Designing a Minibinder for the MqsR Toxin

The binder covers a patch of strands, loops and short helical stretches on a bacterial MqsR family toxin, from a type II toxin-antitoxin system. The structures and outcomes here are computed predictions, plausible but untested by experiment.

Target: MGATYDLGLIKSLVAQNRYLITKSAMQTALEIGFDDVDIIECIVEELAESHFYKTMPAIMAKAVGLWQDVYRIYFRSQHVYLKLQINAQTKAVIISFKEDTSLH

Starting binder: QTFEEWILESDLSEEEKRRVLNEYENSPNYAGILIELFQDGLASGMSPKDAVLYMYQVFYDEPD

A model of the two together, with the target as the first chain:
Amino acid sequence: MGATYDLGLIKSLVAQNRYLITKSAMQTALEIGFDDVDIIECIVEELAESHFYKTMPAIMAKAVGLWQDVYRIYFRSQHVYLKLQINAQTKAVIISFKEDTSLH
Amino acid sequence: QTFEEWILESDLSEEEKRRVLNEYENSPNYAGILIELFQDGLASGMSPKDAVLYMYQVFYDEPD
Repeated sequence: MGATYDLGLIKSLVAQNRYLITKSAMQTALEIGFDDVDIIECIVEELAESHFYKTMPAIMAKAVGLWQDVYRIYFRSQHVYLKLQINAQTKAVIISFKEDTSLH
Repeated sequence: QTFEEWILESDLSEEEKRRVLNEYENSPNYAGILIELFQDGLASGMSPKDAVLYMYQVFYDEPD
């Protein structure tokens, strides 16, 4: 199973300033030492298809048509859990950017 | 119906309603993001009640 959203398109949208960073994503990123510039750099410059972990539905069964893609990446000495979607207005939504606490 | 009325009439808990309305009233940047997420839910075919739940879950990254 591959990602729901084309990563190339996500990178293009973010590079064109067509993105939203949720409050939760901004807060958890700051907790591990990253600001919005770092989030953008991670996505545009470092994130690759090989970092794709899984696709998950939005919460609630009624939202089954809305999928969210999860990536896991080692970025600047931090293990990062990153959750993304593209919304109905064709913007990248950065839903999560937080410490990946999974051990492997 | 106004955005605030949709929040107040939603299935969010009273604490969740207070949290999101406080954000909406006090953070202009996040207020815009909240409205856009609600509109995304509607554009995806959700009822207004479901669009509020979707908006809240995405904005706060609430677990399942």

Every substitution is in the binder. Each mutant is made from and compared with the baseline, the best design so far.

Problem: What does Leu37Met do in helix 3?

Solution: It comes out behind in the prediction. Leucine only grazes target Val93, and methionine rests against it, but hydrogen bonds rearrange elsewhere, with losses to target Asn87 and Ser24.

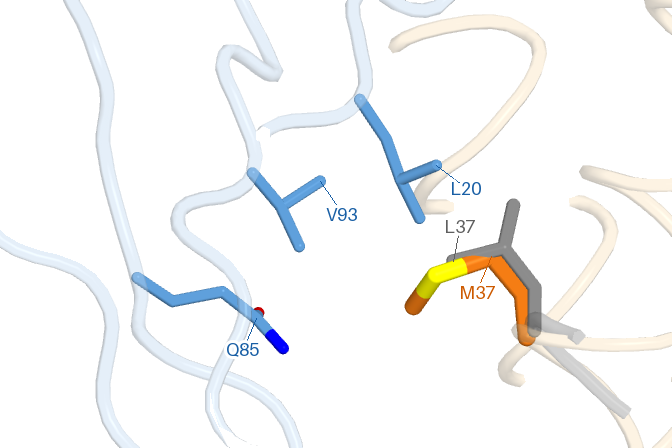
Leu37Met near target Leu20, Gln85 and Val93, with the old side chain gray, the new one orange and target residues blue. In every panel, a dashed line is a polar contact in that particular model; some don't hold up in repeat predictions, and the text doesn't count them.

Problem: How does Asp40Trp, also in helix 3, compare?

Solution: The prediction puts it behind. Tryptophan spreads over target Leu66, Asn87 and Ala88 but loses aspartate's hydrogen bond to Asn87, which may matter more than added surface.

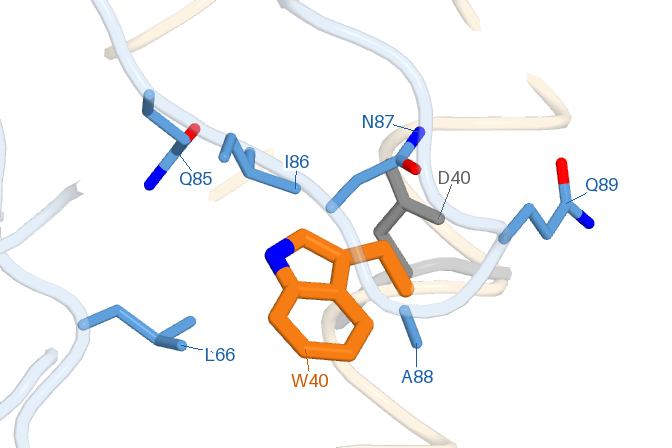
Asp40Trp near target Leu66, Asn87 and Ala88.

Problem: What follows from Tyr30Ala and Asp40Arg in helix 3, with Glu62Gln in the tail?

Solution: The mutant falls far behind, with no reliable binding pose. It removes the ring lying against target Lys23 and reverses the charge beside target Asn87. Either could hurt, while binder Glu62 has no consistent contact to lose.

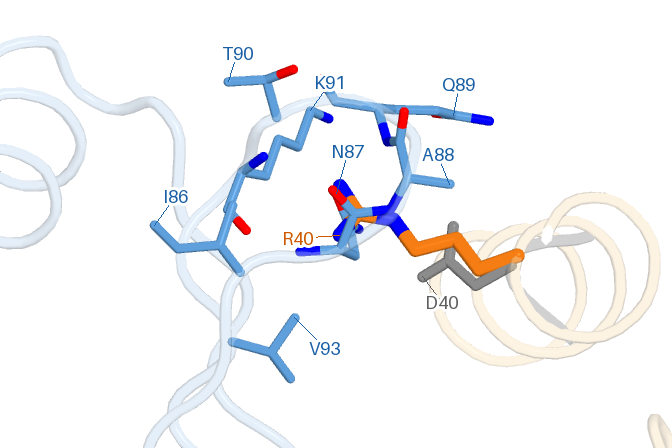
Asp40Arg overlaid on the baseline pose, near target Asn87 and Lys91.

Problem: How do Leu21Ala in helix 2 and Tyr30Gly and Glu36Asp in helix 3 fare?

Solution: They come out far behind, and the binder cannot be placed with confidence. Glycine removes the ring at target Lys23 and may loosen the helix, while the shorter aspartate may miss glutamate's salt bridge to target Lys91. Binder Leu21 makes no regular target contact.

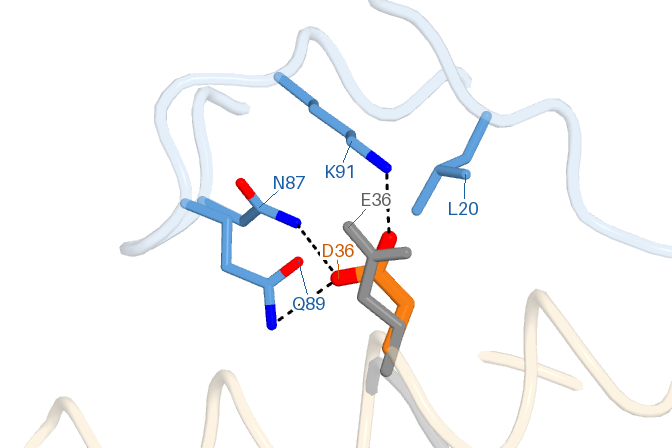
Glu36Asp near target Leu20, Gln89 and Lys91.

Problem: What about Trp6Arg in helix 1, Gln57Asn in helix 4 and Pro63Asn in the tail?

Solution: This mutant comes out ahead, and all three substitutions enter the baseline. Where proline only brushes target Ile59, Asn63 packs against it and hydrogen-bonds to the target's Pro57 backbone, while its own backbone bonds to target Lys83. Binder Asp64 trades its Ile59 contact for a salt bridge to target Lys98. Position 57 still meets Ile59, and position 6 stays off the interface. The tail is a plausible source of the gain, though no substitution is tested alone.

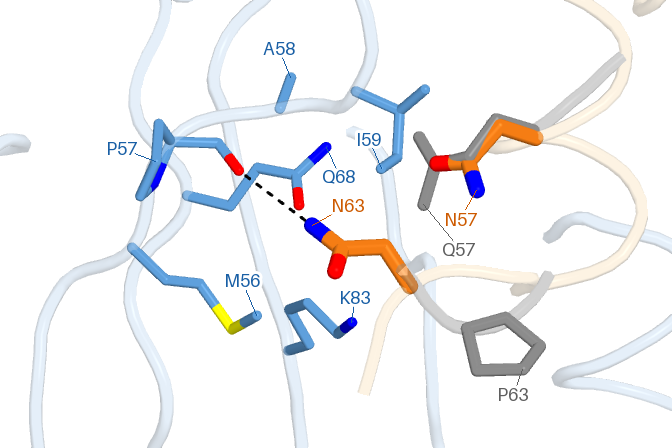
Pro63Asn and Gln57Asn near target Pro57, Ile59 and Lys83.

Problem: Where do Asn57Gln and Tyr60Phe in helix 4, plus Asn63Asp, place the design?

Solution: Far behind. Asp63 keeps touching target Ile59 but loses both hydrogen bonds; unlike asparagine, its side chain cannot donate to a backbone carbonyl. Gln57 only skims Ile59, and either ring at position 60 hardly reaches target Ser24.

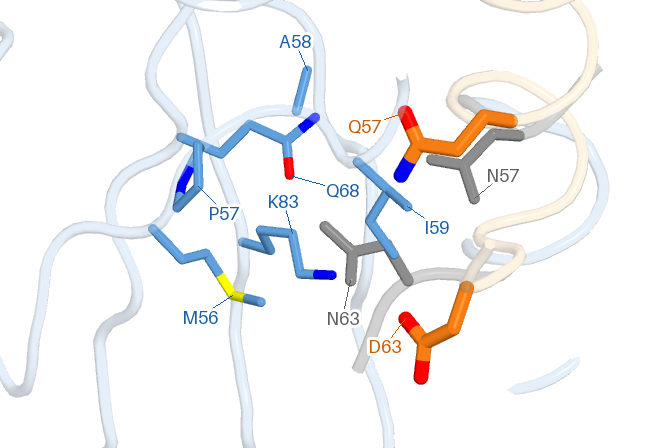
Asn63Asp and Asn57Gln near target Pro57, Ile59 and Lys83.

Problem: What happens with Asp50Val and Tyr54Leu in helix 4, plus Asn63Trp?

Solution: The prediction leaves them far behind, without a dependable pose. Three interface residues change at once: Asp50 against target Met60, Tyr54 against target Ala58, Leu66 and Gln85, and the hydrogen-bonding Asn63. Their effects cannot be separated.

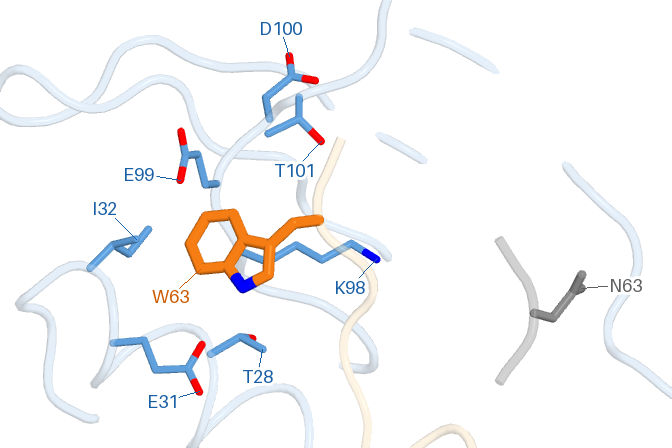
Asn63Trp overlaid on the baseline pose, with target Glu31, Ile32 and Lys98.

Problem: How does Glu36Tyr perform alone?

Solution: It lands far behind. Tyrosine preserves the packing against target Leu20, Gln89 and Lys91 and a hydrogen bond to target Asn87, but cannot form the Lys91 salt bridge. Binder Asp40 also loses its bond to Asn87. Negative charge probably matters at position 36.

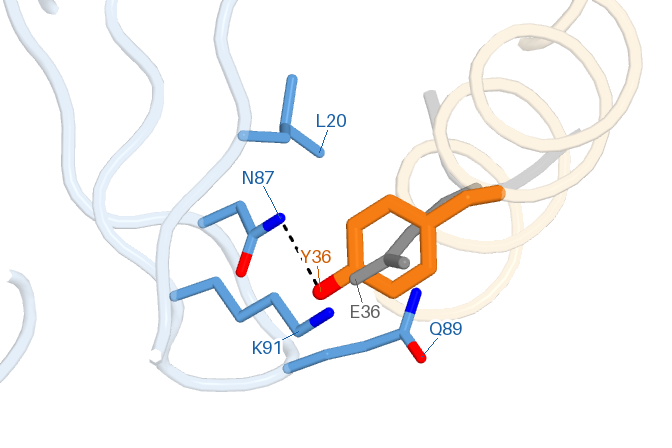
Glu36Tyr near target Leu20, Asn87, Gln89 and Lys91.

Problem: What comes of Ile33Gln in helix 3, with Glu36Leu and Tyr54Trp?

Solution: This mutant comes out behind. Gln33 keeps isoleucine's contact with target Leu20 and adds bonds to the target backbone at Ile21 and Lys23. However, Leu36 holds none of glutamate's contacts, and Trp54 lacks tyrosine's bond to target Gln85. These losses may outweigh the gains.

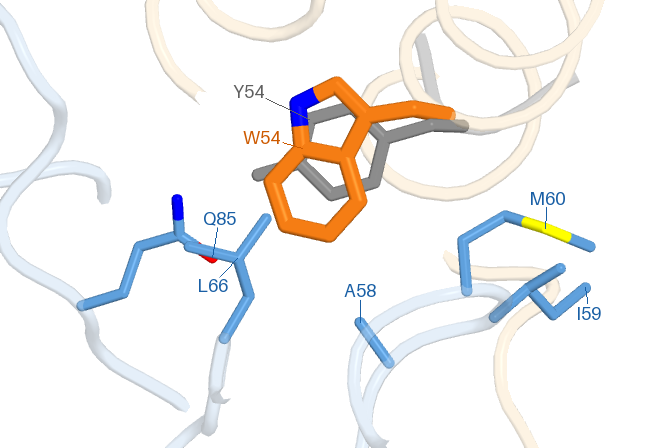
Tyr54Trp near target Ala58, Leu66 and Gln85.

Problem: How do Asp40Leu, Asp50Met and Asn63Trp compare?

Solution: Together they fall far behind. The nonpolar replacements still touch target Asn87, Met60 and Ile59, respectively, but the hydrogen bonds from positions 40 and 63 vanish. Packing alone seems a poor replacement.

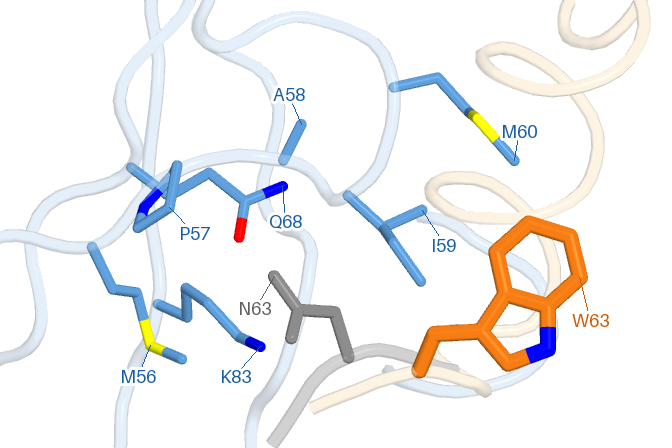
Asn63Trp near target Pro57, Ile59 and Lys83.

Problem: What is the effect of Glu23Lys in helix 2, Met46Trp in a loop and Val58Thr in helix 4?

Solution: The design ends up far behind. The charge reversal removes a salt bridge to the target's Lys23 and may repel it. Trp46 leaves methionine's partner, target Ala61, for Ile59, Val64 and Leu66. Thr58 keeps valine's contact with target Ile95 and adds a bond to target Gln68. No one substitution can be blamed.

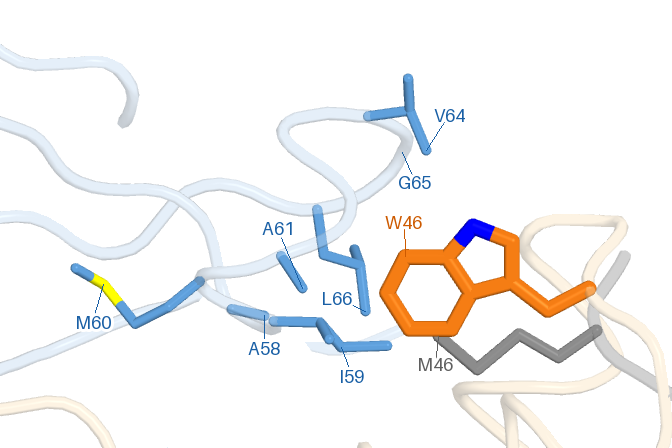
Met46Trp near target Ile59, Ala61, Val64 and Leu66.

Problem: How does the combination of Tyr30Asp, Glu36Asn and Tyr54Leu fare?

Solution: It comes out far behind in the prediction. Asp30 still meets target Lys23 and bonds to its backbone, but neutral Asn36 loses the salt bridge to target Lys91. Leu54 scarcely reaches target Ala58 and Leu66 and cannot bond to Gln85.

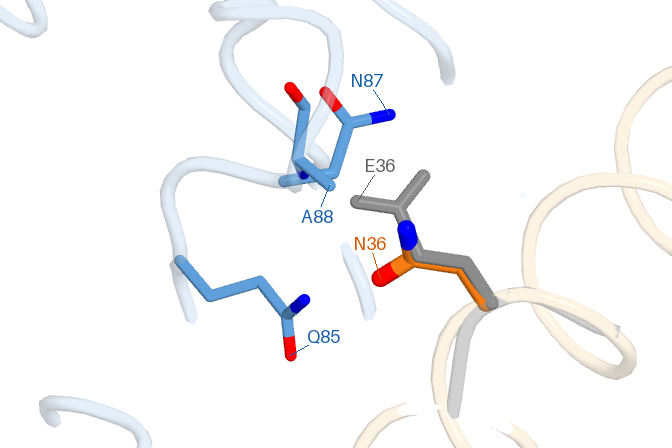
Glu36Asn near target Gln85, Asn87 and Ala88, with the baseline binder overlaid on the mutant's pose.

Problem: What does Tyr54Trp do by itself?

Solution: It trails the baseline. The larger ring adds contact with target Ala61 but loses the hydrogen bond to target Gln85, suggesting that tyrosine's hydroxyl is useful. Binder Asp40 and Asp50 also lose contacts.

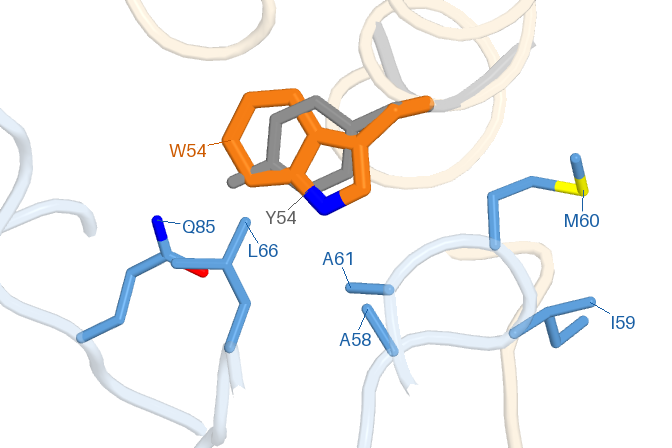
Tyr54Trp near target Ala58, Ala61, Leu66 and Gln85.

Problem: And Phe59His, in helix 4?

Solution: It comes out ahead and joins the baseline. Phenylalanine lies against target Lys23, with a backbone bond to target Ser24. Histidine keeps both, reaches target Thr22 and adds hydrogen bonds, including one from its ring to the Lys23 backbone. A small polar ring appears to suit this exposed backbone.

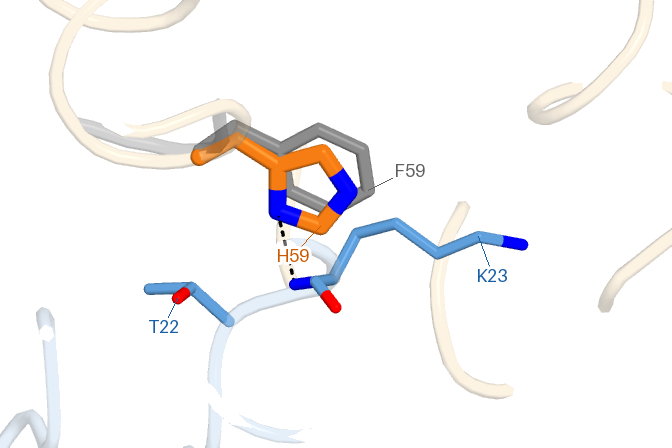
Phe59His beside target Thr22 and Lys23.

Problem: What results from Glu23Ala, Ile33Phe and Met46Arg?

Solution: The mutant drops far behind, and no trustworthy pose emerges. Alanine cannot pair with target Lys23, phenylalanine may crowd target Leu20, and arginine brings charge beside target Ala61. Any of these could contribute.

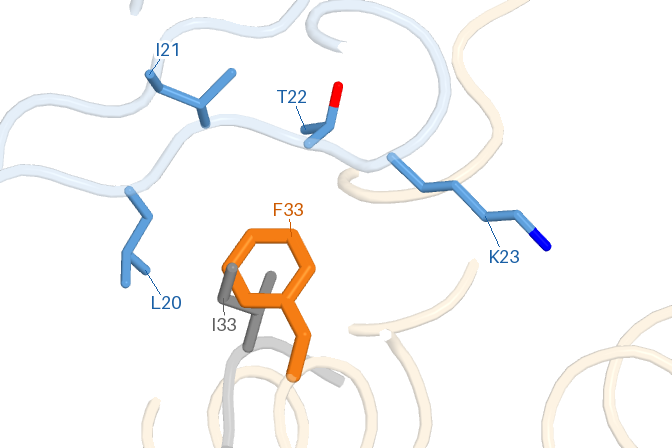
Ile33Phe near target Leu20, Thr22 and Lys23.

Problem: How do Leu37Gln, Val58Leu and His59Tyr perform?

Solution: The prediction places them far behind. Tyr59 keeps the packing but loses histidine's bonds to the target's Lys23 backbone. Gln37 bonds to target Asn87 while binder Asp40 stops doing so, and Leu58 still meets target Ile95. The loss at position 59 is a likely contributor.

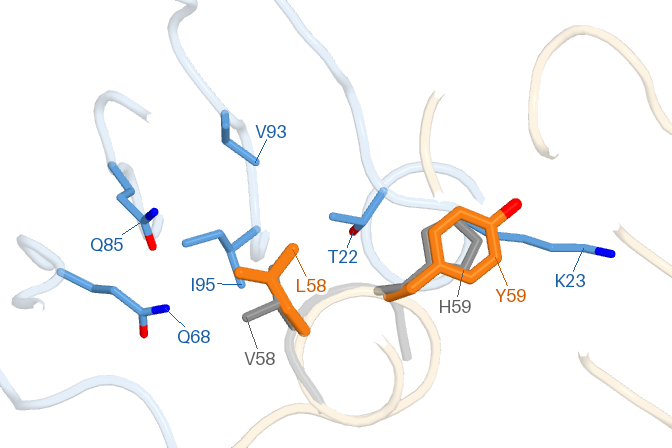
His59Tyr and Val58Leu near target Thr22, Lys23 and Ile95.

The best design carries Trp6Arg, Gln57Asn, Phe59His and Pro63Asn. It comes out far ahead of the start, with a confidently predicted interface.

Final binder: QTFEERILESDLSEEEKRRVLNEYENSPNYAGILIELFQDGLASGMSPKDAVLYMYNVHYDEND

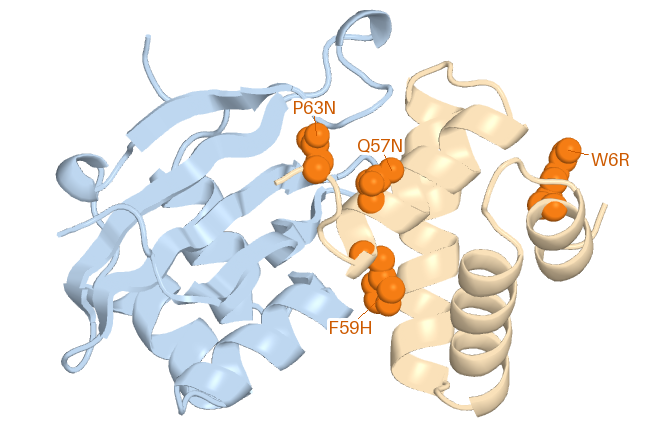
The final complex, with the target pale blue, the binder pale orange and the changed side chains as orange spheres.

For this target, the predictions favor side chains that pair packing with polar contacts. Single substitutions support binder Glu36 for its charge at target Lys91, Asp40 for bonding to target Asn87, Tyr54 for reaching target Gln85, and His59 against the target backbone at Lys23 and Ser24. They also prefer Leu37 to methionine.

Evidence from combined substitutions is less certain. It favors acidic Glu23 and aromatic Tyr30 at target Lys23, and modest nonpolar side chains, Ile33 and Val58, at target Leu20 and Ile95. It also favors Asn57 and Asn63 at target Ile59, although Asn63's hydrogen bonds do not persist in the final model. The binder's acidic Asp61 and Asp64, never varied, pair with target lysines. The predictions discourage removing the acids that face lysines or trading hydrogen bonds for bulk.